# Shaping a minibinder interface on the CHY_0341 MPN domain

The target is the MPN domain of the UPF0758 protein CHY_0341 from Carboxydothermus hydrogenoformans.

Target sequence: NFLNPDDVYNYLRYKIGHKKQEQVVVLYLNTKNQLCGENIVAIGGVNHAGVSPGDIFREAVKIGAYAVIIAHNHPSGDPTPSKEDIDFTGRVKKASEILGIKLLDHIILGENKYISMKAERLF

Starting minibinder sequence: QNPDKPVQVIFILDLDTGEIKAHTYRKGKLVHKISTTKELLDFILGDFYTELAKEDGKLYRELD

Modelled complex:
């Protein structure tokens, strides 16, 4: 179960935390907060340029997800959200509100640390 | 197995006003509805509803 940002970080830190290229992963959760889907939706792209909220939520509808969590790594090791990270997250949030499928958090992984954008009130 | 399936999103365009309503169903039960404009829907979701029509057969292509 994914109940807090630490759960997400611990699940993903060894999968993408040390990657040399930025990777965006979407975790799909059911109403019991259990993982019901996982997709890598971008590799090496420029700050989410190849990632569409429509693609994220189309998959969510297909598998019946209740909620989504977005995560990506910063190869620099610094998890500080960029302006592009904030803008993308805002767009995903608006899509979630249109569709009624929750965006629970956006977790940015750095070197042995992370930032939860929800905890930082960035969306 | 996800106990919340099926999930369906239905977009309803009011041809007189241009308003789009988005209704989301889980297991056949309406759980969410909101009103928006075609402009905002297209900006936020892009070709989302067209893709759903191809896969689910439930998206109203007339919204385009």
């Amino acid at each position: 179960n994914f109940l807090n940002p630490d759960d997400v970080y611990n699940y993903l830190r060894y999968k993408i935390g040390h990657k040399k290229q930025e990777q965006v992963v979407v975790l799909y959760l059911n109403t019991k907060n259990q993982l019901c889907g996982e997709n890598i939706v971008a590799i090496g792209g420029v700050n989410h340029a190849g990632v569409s909220p429509g693609d994220i939520f189309r998959e969510a509808v297909k598998i019946g997800a209740y909620a989504v969590i977005i995560a990506h790594n910063h190869p620099s090791g610094d998890p500080t959200p960029s302006k592009e990270d904030i803008d993308f997250t805002g767009r995903v949030k608006k899509a979630s509100e249109i569709l009624g499928i929750k965006l629970l958090d956006h977790i940015i992984l750095g070197e042995n640390k992370y930032i939860s954008m929800k905890a930082e009130r960035l969306f | 197995q996800n106990p919340d399936k099926p999930v369906q999103v239905i977009f309803i365009l009011d041809l007189d006003t241009g308003e789009i309503k988005a209704h989301t169903y889980r297991k056949g039960k309406l759980v969410h509805k909101i009103s928006t404009t075609k402009e905002l829907l297209d900006f936020i979701l892009g070709d989302f509803y067209t893709e759903l029509a191809k896969e689910d057969g439930k998206l109203y292509r007339e919204l385009d």

Every structure and outcome here comes from computed predictions of the interface, not from measurements of affinity.

## The helix and the face of the sheet

Step 1 makes the change F43->E in the binder's helix, and the variant ties with the starting design in silico. F43 hydrogen-bonds to target R91 through its backbone, while E43 only grazes that residue. The aromatic ring appears to contribute little, which would explain why an acid can replace it. The starting design remains the parent sequence, the best so far and the base for the next change.

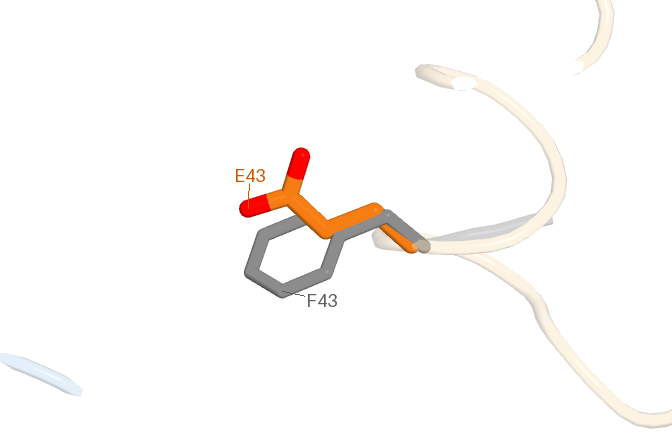
Binder change F43->E, with no target residue near enough to draw; close-ups show the old side chain in gray, the new one in orange and target residues in blue. In every panel, a dashed line is a polar contact in that particular model; only those that persist from model to model count as bonds in the text.

Step 2 pairs N2->Y in the binder's opening loop with H32->N on its third strand, and it underperforms in silico. In the parent sequence, N2 hydrogen-bonds to the backbone of target I63 and G64. Binder H32 bonds to the backbone of target E97 and I98 while lying against L99 and G100. The variant cannot be placed reliably on the target. Asparagine may lack the reach and flat surface of histidine, but either change could be responsible, and neither is kept.

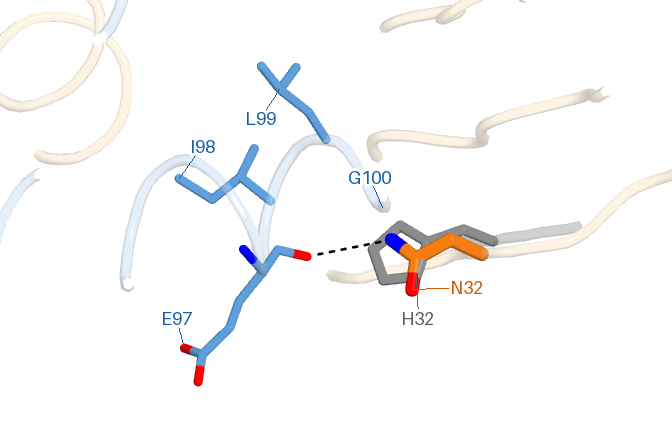
Binder change H32->N beside target E97, I98, L99 and G100.

In step 3, V7->M on the first strand comes together with F43->E, and the pair outperforms the parent sequence in silico. M7 keeps valine's contacts with target V61 and G64 and also reaches I101, while E43 again only brushes target R91. Binder N2 and D4 lose their hydrogen bonds to the target backbone. Since F43->E alone is neutral, the gain probably comes from methionine's longer, flexible chain covering more nonpolar surface. Both changes are carried forward.

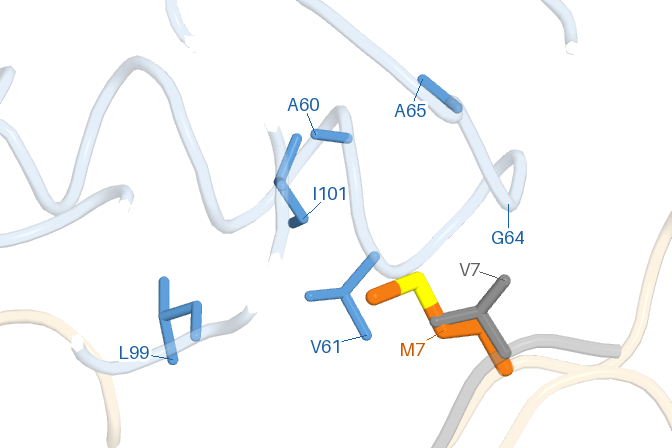
Binder change V7->M among target residues including V61, G64 and I101.

Step 4 combines F11->V on the first strand with L41->Q in the helix. It underperforms in silico by a wide margin. Binder F11 makes only glancing contact with target I98 and L99, as binder L41 does with I98, yet the variant has no dependable docking arrangement. Such light contacts do not explain so large a loss, although removing hydrophobic bulk might disturb the binder's own core. Both changes are dropped.

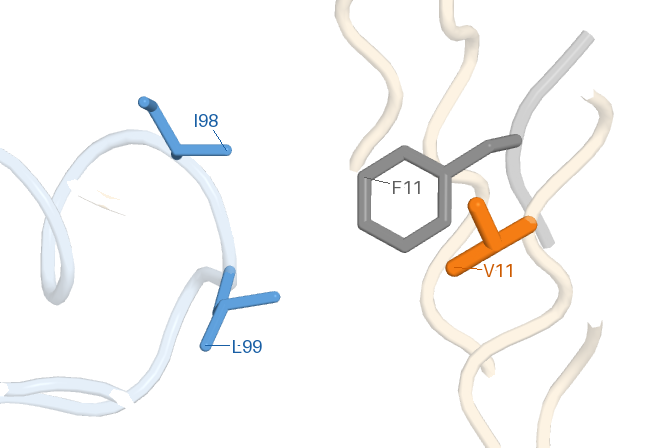
Binder change F11->V near target I98 and L99.

With A22->L on the second strand and E55->R on the fourth, step 5 underperforms in silico. L22 rests against target L99, where alanine only skimmed I98, and binder position 55 has no lasting target contact in either form. Binder V9, I44 and F48 gain packing, but binder R26 loses a hydrogen bond to the backbone of target G100. The contacts give no clear cause, and they show that added packing need not improve a design. The parent sequence stands.

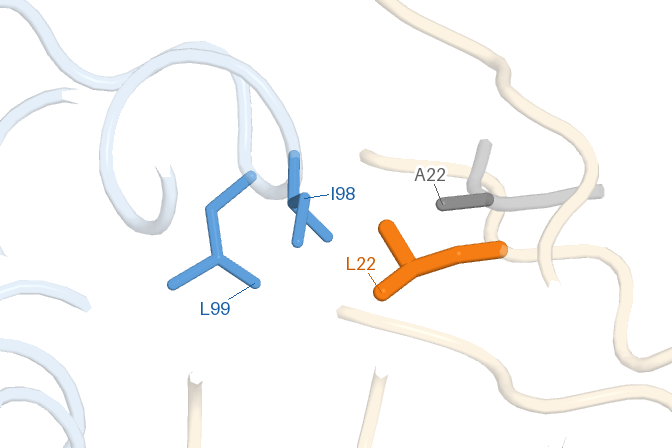
Binder change A22->L near target I98 and L99.

Step 6 introduces E43->W in the helix and F48->Y in the loop after it, and the result underperforms heavily in silico. In the parent sequence, F48 lies against target G54, F57 and R58, while E43 scarcely meets target R91. The variant's placement is too uncertain to read new contacts from. Tyrosine's hydroxyl may be hard to accommodate, or tryptophan may be too bulky. Neither is retained.

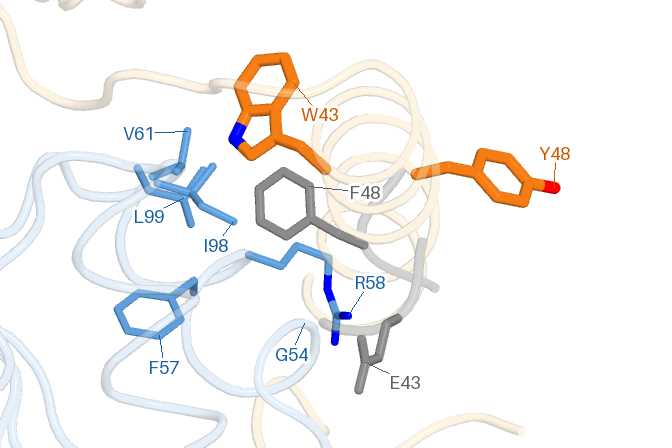
Binder changes F48->Y and E43->W, with the variant laid onto the earlier design's pose and target residues including G54, F57 and R58.

## The third strand beside target I98

Step 7, I34->T on the binder's third strand, performs about as well as the parent sequence in silico. Threonine sits against target I98 just as isoleucine does. Binder T24, T36 and L40 gain packing against target L99, I98 and K94, respectively, while binder I44 loses target K94 and binder L45 loses target L99. These shifts seem to balance out, and the change is not adopted.

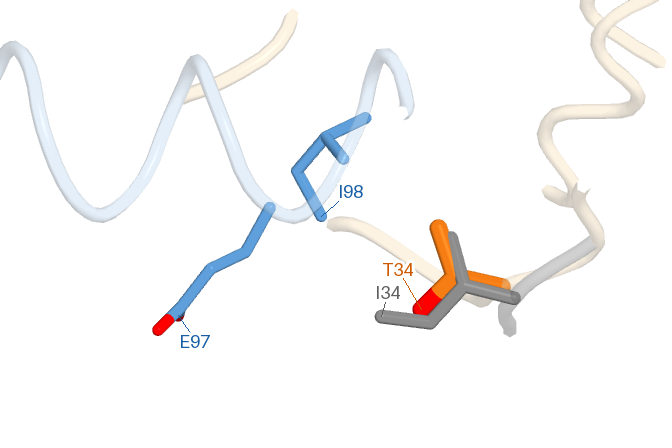
Binder change I34->T beside target E97 and I98.

Step 8 tries I34->S at the same position, and this variant outperforms the parent sequence in silico. Serine stays in contact with target I98 and adds a hydrogen bond to its backbone. The surrounding contacts shift much as they do with threonine, and binder E43 now meets target P53. Threonine also has a hydroxyl but does not form this bond, so serine's advantage may be a small, unbranched side chain that turns more freely toward the backbone. S34 joins the parent sequence.

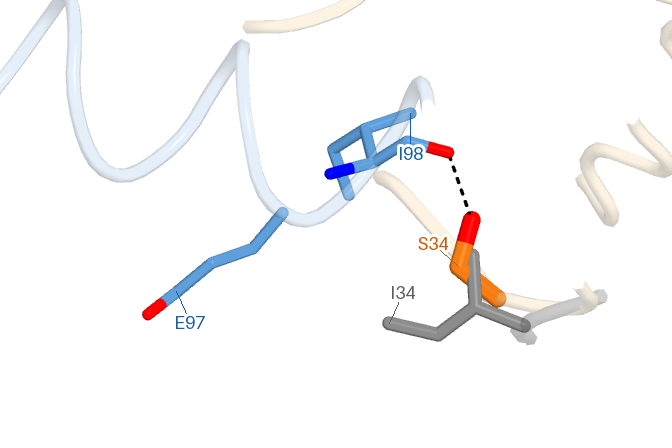
Binder change I34->S beside target E97 and I98.

## The second strand and the target backbone

Step 9 makes the single change R26->W on the second strand, which underperforms sharply in silico. Arginine hydrogen-bonds to the backbone of target G64 and A65, whereas tryptophan makes only faint contact with G64. A rigid, bulky ring seems a poor substitute for a flexible, positively charged chain beside this target loop. R26 stays.

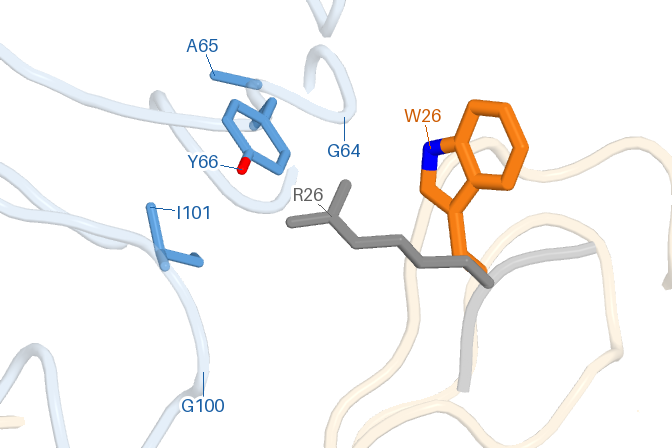
Binder change R26->W with target G64, A65, Y66, G100 and I101.

On the same strand, step 10 tests T24->Y, and it too underperforms greatly in silico. T24 hydrogen-bonds to the backbone of target L99, and with tyrosine there the prediction finds no trustworthy position for the binder. Both residues carry a hydroxyl, but tyrosine holds it much farther out, so its ring probably crowds a spot where the chains come close. The change is discarded.

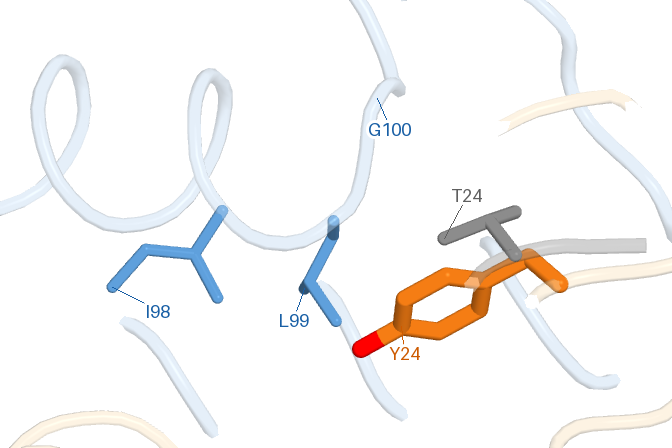
Binder change T24->Y with target I98, L99 and G100.

Step 11 joins P3->F in the opening loop to R26->M, giving a variant that underperforms in silico. Neither proline nor phenylalanine at binder position 3 holds a contact with the target. M26 leans against target G64 but cannot supply arginine's hydrogen bonds. This suggests that length and flexibility are not enough at position 26, though an effect of P3->F cannot be excluded. The parent sequence is unchanged.

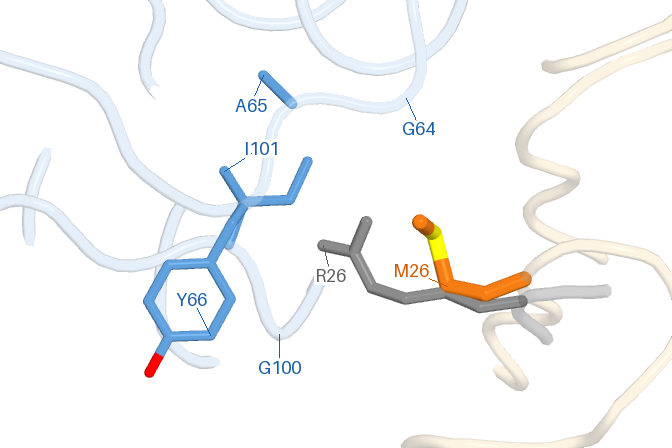
Binder change R26->M with target residues including G64, A65 and Y66.

The same positions receive P3->H and R26->E in step 12, which also underperforms in silico. Binder position 3 still makes no persistent contact, and E26 loses the bonds to target G64 and A65 with nothing in their place. Backbone carbonyl oxygens carry a partial negative charge, so a carboxylate is plausibly an unwelcome neighbor. The two changes are not tested separately, and both are set aside.

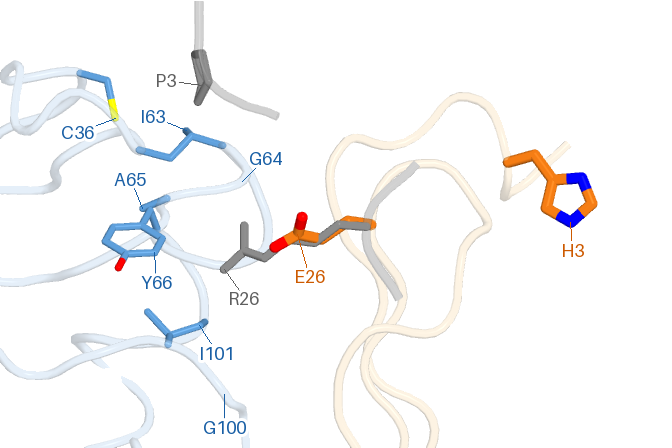
Binder changes R26->E and P3->H with target residues including I63, G64, A65 and Y66.

## The rim of the interface

Step 13 combines L41->E in the helix with D64->N at the binder's C terminus, and it outperforms the parent sequence in silico by a large margin. Binder position 41 has no stable target contact before or after. Binder position 64 trades a light touch on target V61 and K62 for an equally light one on R58. Elsewhere, binder F11 settles against target I98 and binder L63 against target R58, while binder L45 loses its backbone hydrogen bond to R58.

The direct contacts do not account for a gain this large. The changes may subtly reseat the helix and the last strand, but neither can be credited alone. Both enter the parent sequence.

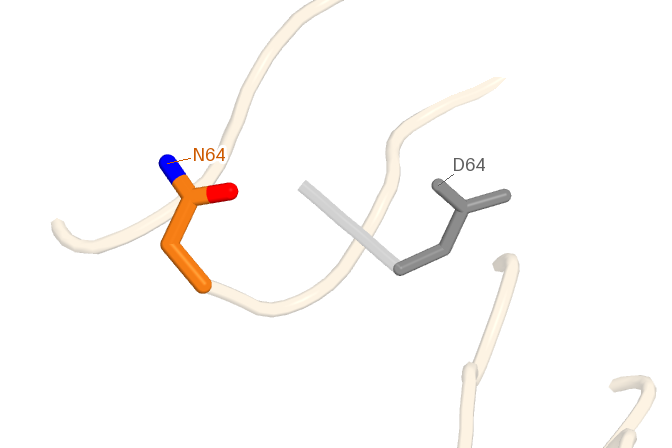
Binder change D64->N, with the old binder laid onto the new pose and no target residue near enough to draw.

Step 14, R26->K, comes out level with the parent sequence in silico. Lysine does not keep arginine's hydrogen bonds to target G64 and A65, or any other consistent contact, and binder P6 loses its packing against target G64. Those bonds therefore look dispensable in this background. Lysine preserves the positive charge that the tryptophan, methionine and glutamate variants all lack, so charge may matter more than exact bonding geometry. With no gain from the swap, R26 remains.

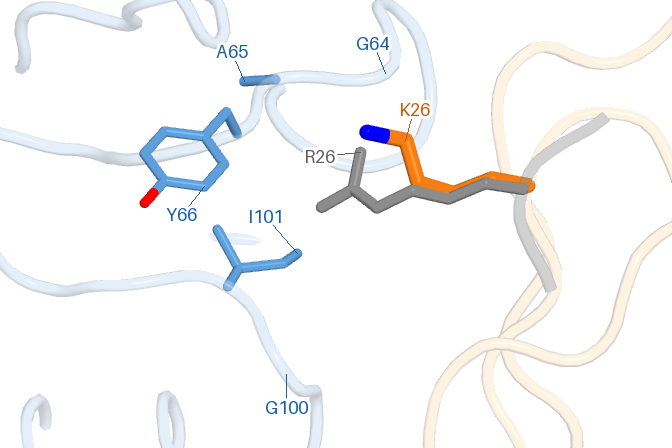
Binder change R26->K with target residues including G64, A65 and Y66.

## Along the target helices

In step 15, T36->I in the loop before the binder's helix accompanies I44->L within it, and the variant underperforms severely in silico. I36 touches target I98 as threonine does. L44 keeps target A95 and L99 but exchanges I98 for P53. Binder F11 shifts from target I98 to L99, binder L63 also reaches L99, and binder H32 gains a bond to the I98 backbone. Contacts remain plentiful, so the cause is unclear; leucine's different branching or the loss of threonine's hydroxyl may spoil the fit. Neither change is kept.

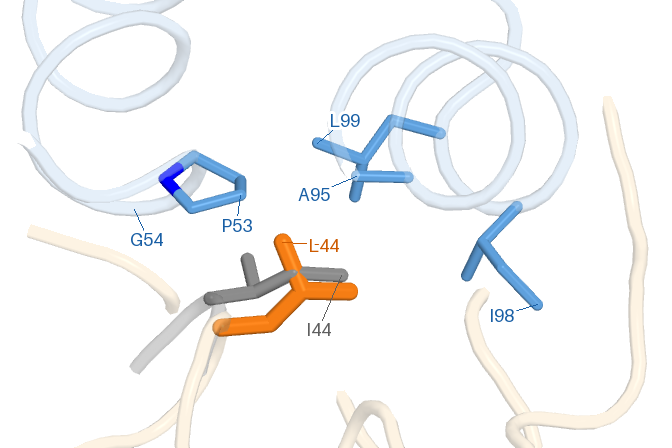
Binder change I44->L among target P53, G54, A95, I98 and L99.

Step 16 brings E43->R together with F48->Y, and it underperforms markedly in silico. In the current parent sequence, E43 rests against target P53, shares a backbone-to-backbone hydrogen bond with G54 and forms a salt bridge with R91. Binder F48 lies along target R58. The variant yields no reliable model of the complex. Arginine would put a like charge beside target R91, but F48->Y also appears in the large loss of step 6, so either or both may be responsible. The parent sequence keeps E43 and F48.

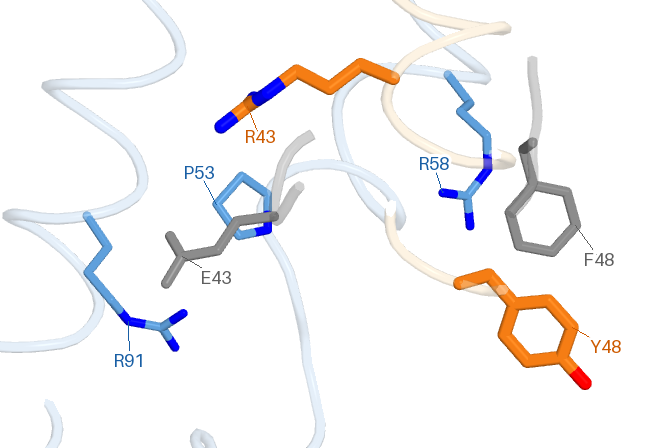
Binder changes E43->R and F48->Y, with the variant laid onto the earlier design's pose beside target P53, R58 and R91.

Step 17 makes the changes T24->V on the second strand and T36->S in the loop before the helix. Together they underperform strongly in silico. In the parent sequence, T24 bonds to the backbone of target L99 and T36 sits against target I98; where the variant would sit is uncertain. Valine has nearly threonine's shape but no hydroxyl, which together with step 10 suggests that a short hydrogen-bonding side chain matters here. Serine's missing methyl group could also contribute. Both changes are dropped.

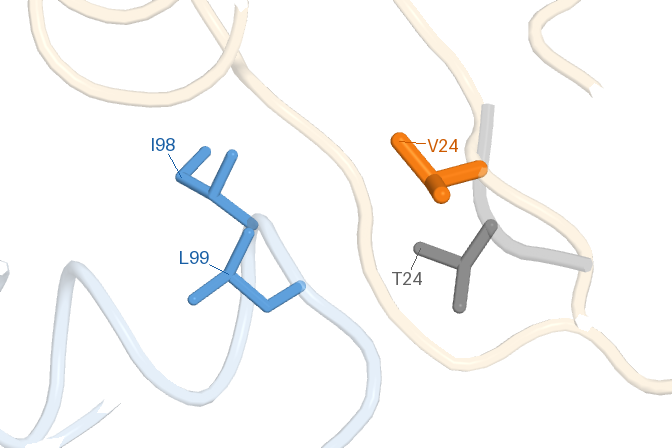
Binder change T24->V, with the variant laid onto the earlier design's pose beside target I98 and L99.

## The interface as a whole

The best design overall is the one from step 13, carrying V7->M, I34->S, L41->E, F43->E and D64->N. It far outperforms the starting design in silico, and its interface is predicted with confidence.

Final sequence: QNPDKPMQVIFILDLDTGEIKAHTYRKGKLVHKSSTTKELEDEILGDFYTELAKEDGKLYRELN

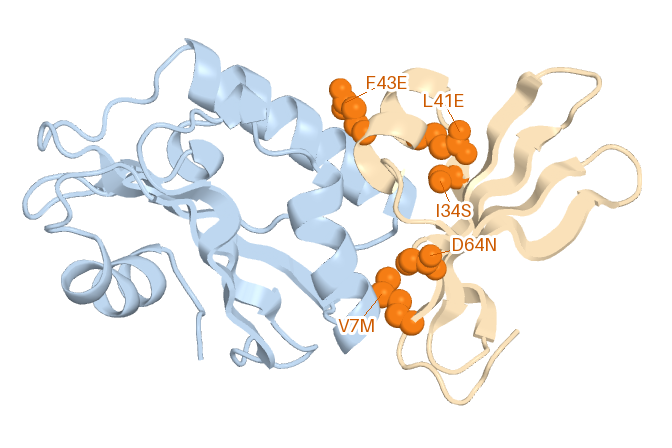
The whole final complex, with the target in pale blue, the binder in pale orange and the side chains that differ from the start as orange spheres.

The predictions favor a binder that covers the nonpolar patch around target A95, I98 and L99, here with V9, F11, T36, L40 and I44. They also appear to favor a long, flexible hydrophobic residue at binder position 7, reaching target V61 and I101. Binder F48 and L63 supply nonpolar surface against target R58.

Around this patch, the favored polar contacts mostly address the target's backbone. Small hydroxyl-bearing residues suit binder positions 24 and 34, threonine at the first and serine at the second, while binder H32 combines a hydrogen bond with ring packing. Position 26 fares best with a flexible positive residue, arginine or lysine. Glutamate at position 43 complements target R91 in the final model, although it is neutral when first tested alone. Binder E41 and N64 are favored as a pair, for reasons the contacts leave open.

The predictions argue most directly against large aromatic rings at binder positions 24 and 26. Paired changes give less certain warnings against removing the hydroxyl at 24 or the positive charge at 26, shrinking F11, replacing H32, T36 or I44, placing arginine or tryptophan at 43, and using tyrosine at 48. On this target, the models favor side chains of fitting length and polarity over simply adding hydrophobic contact.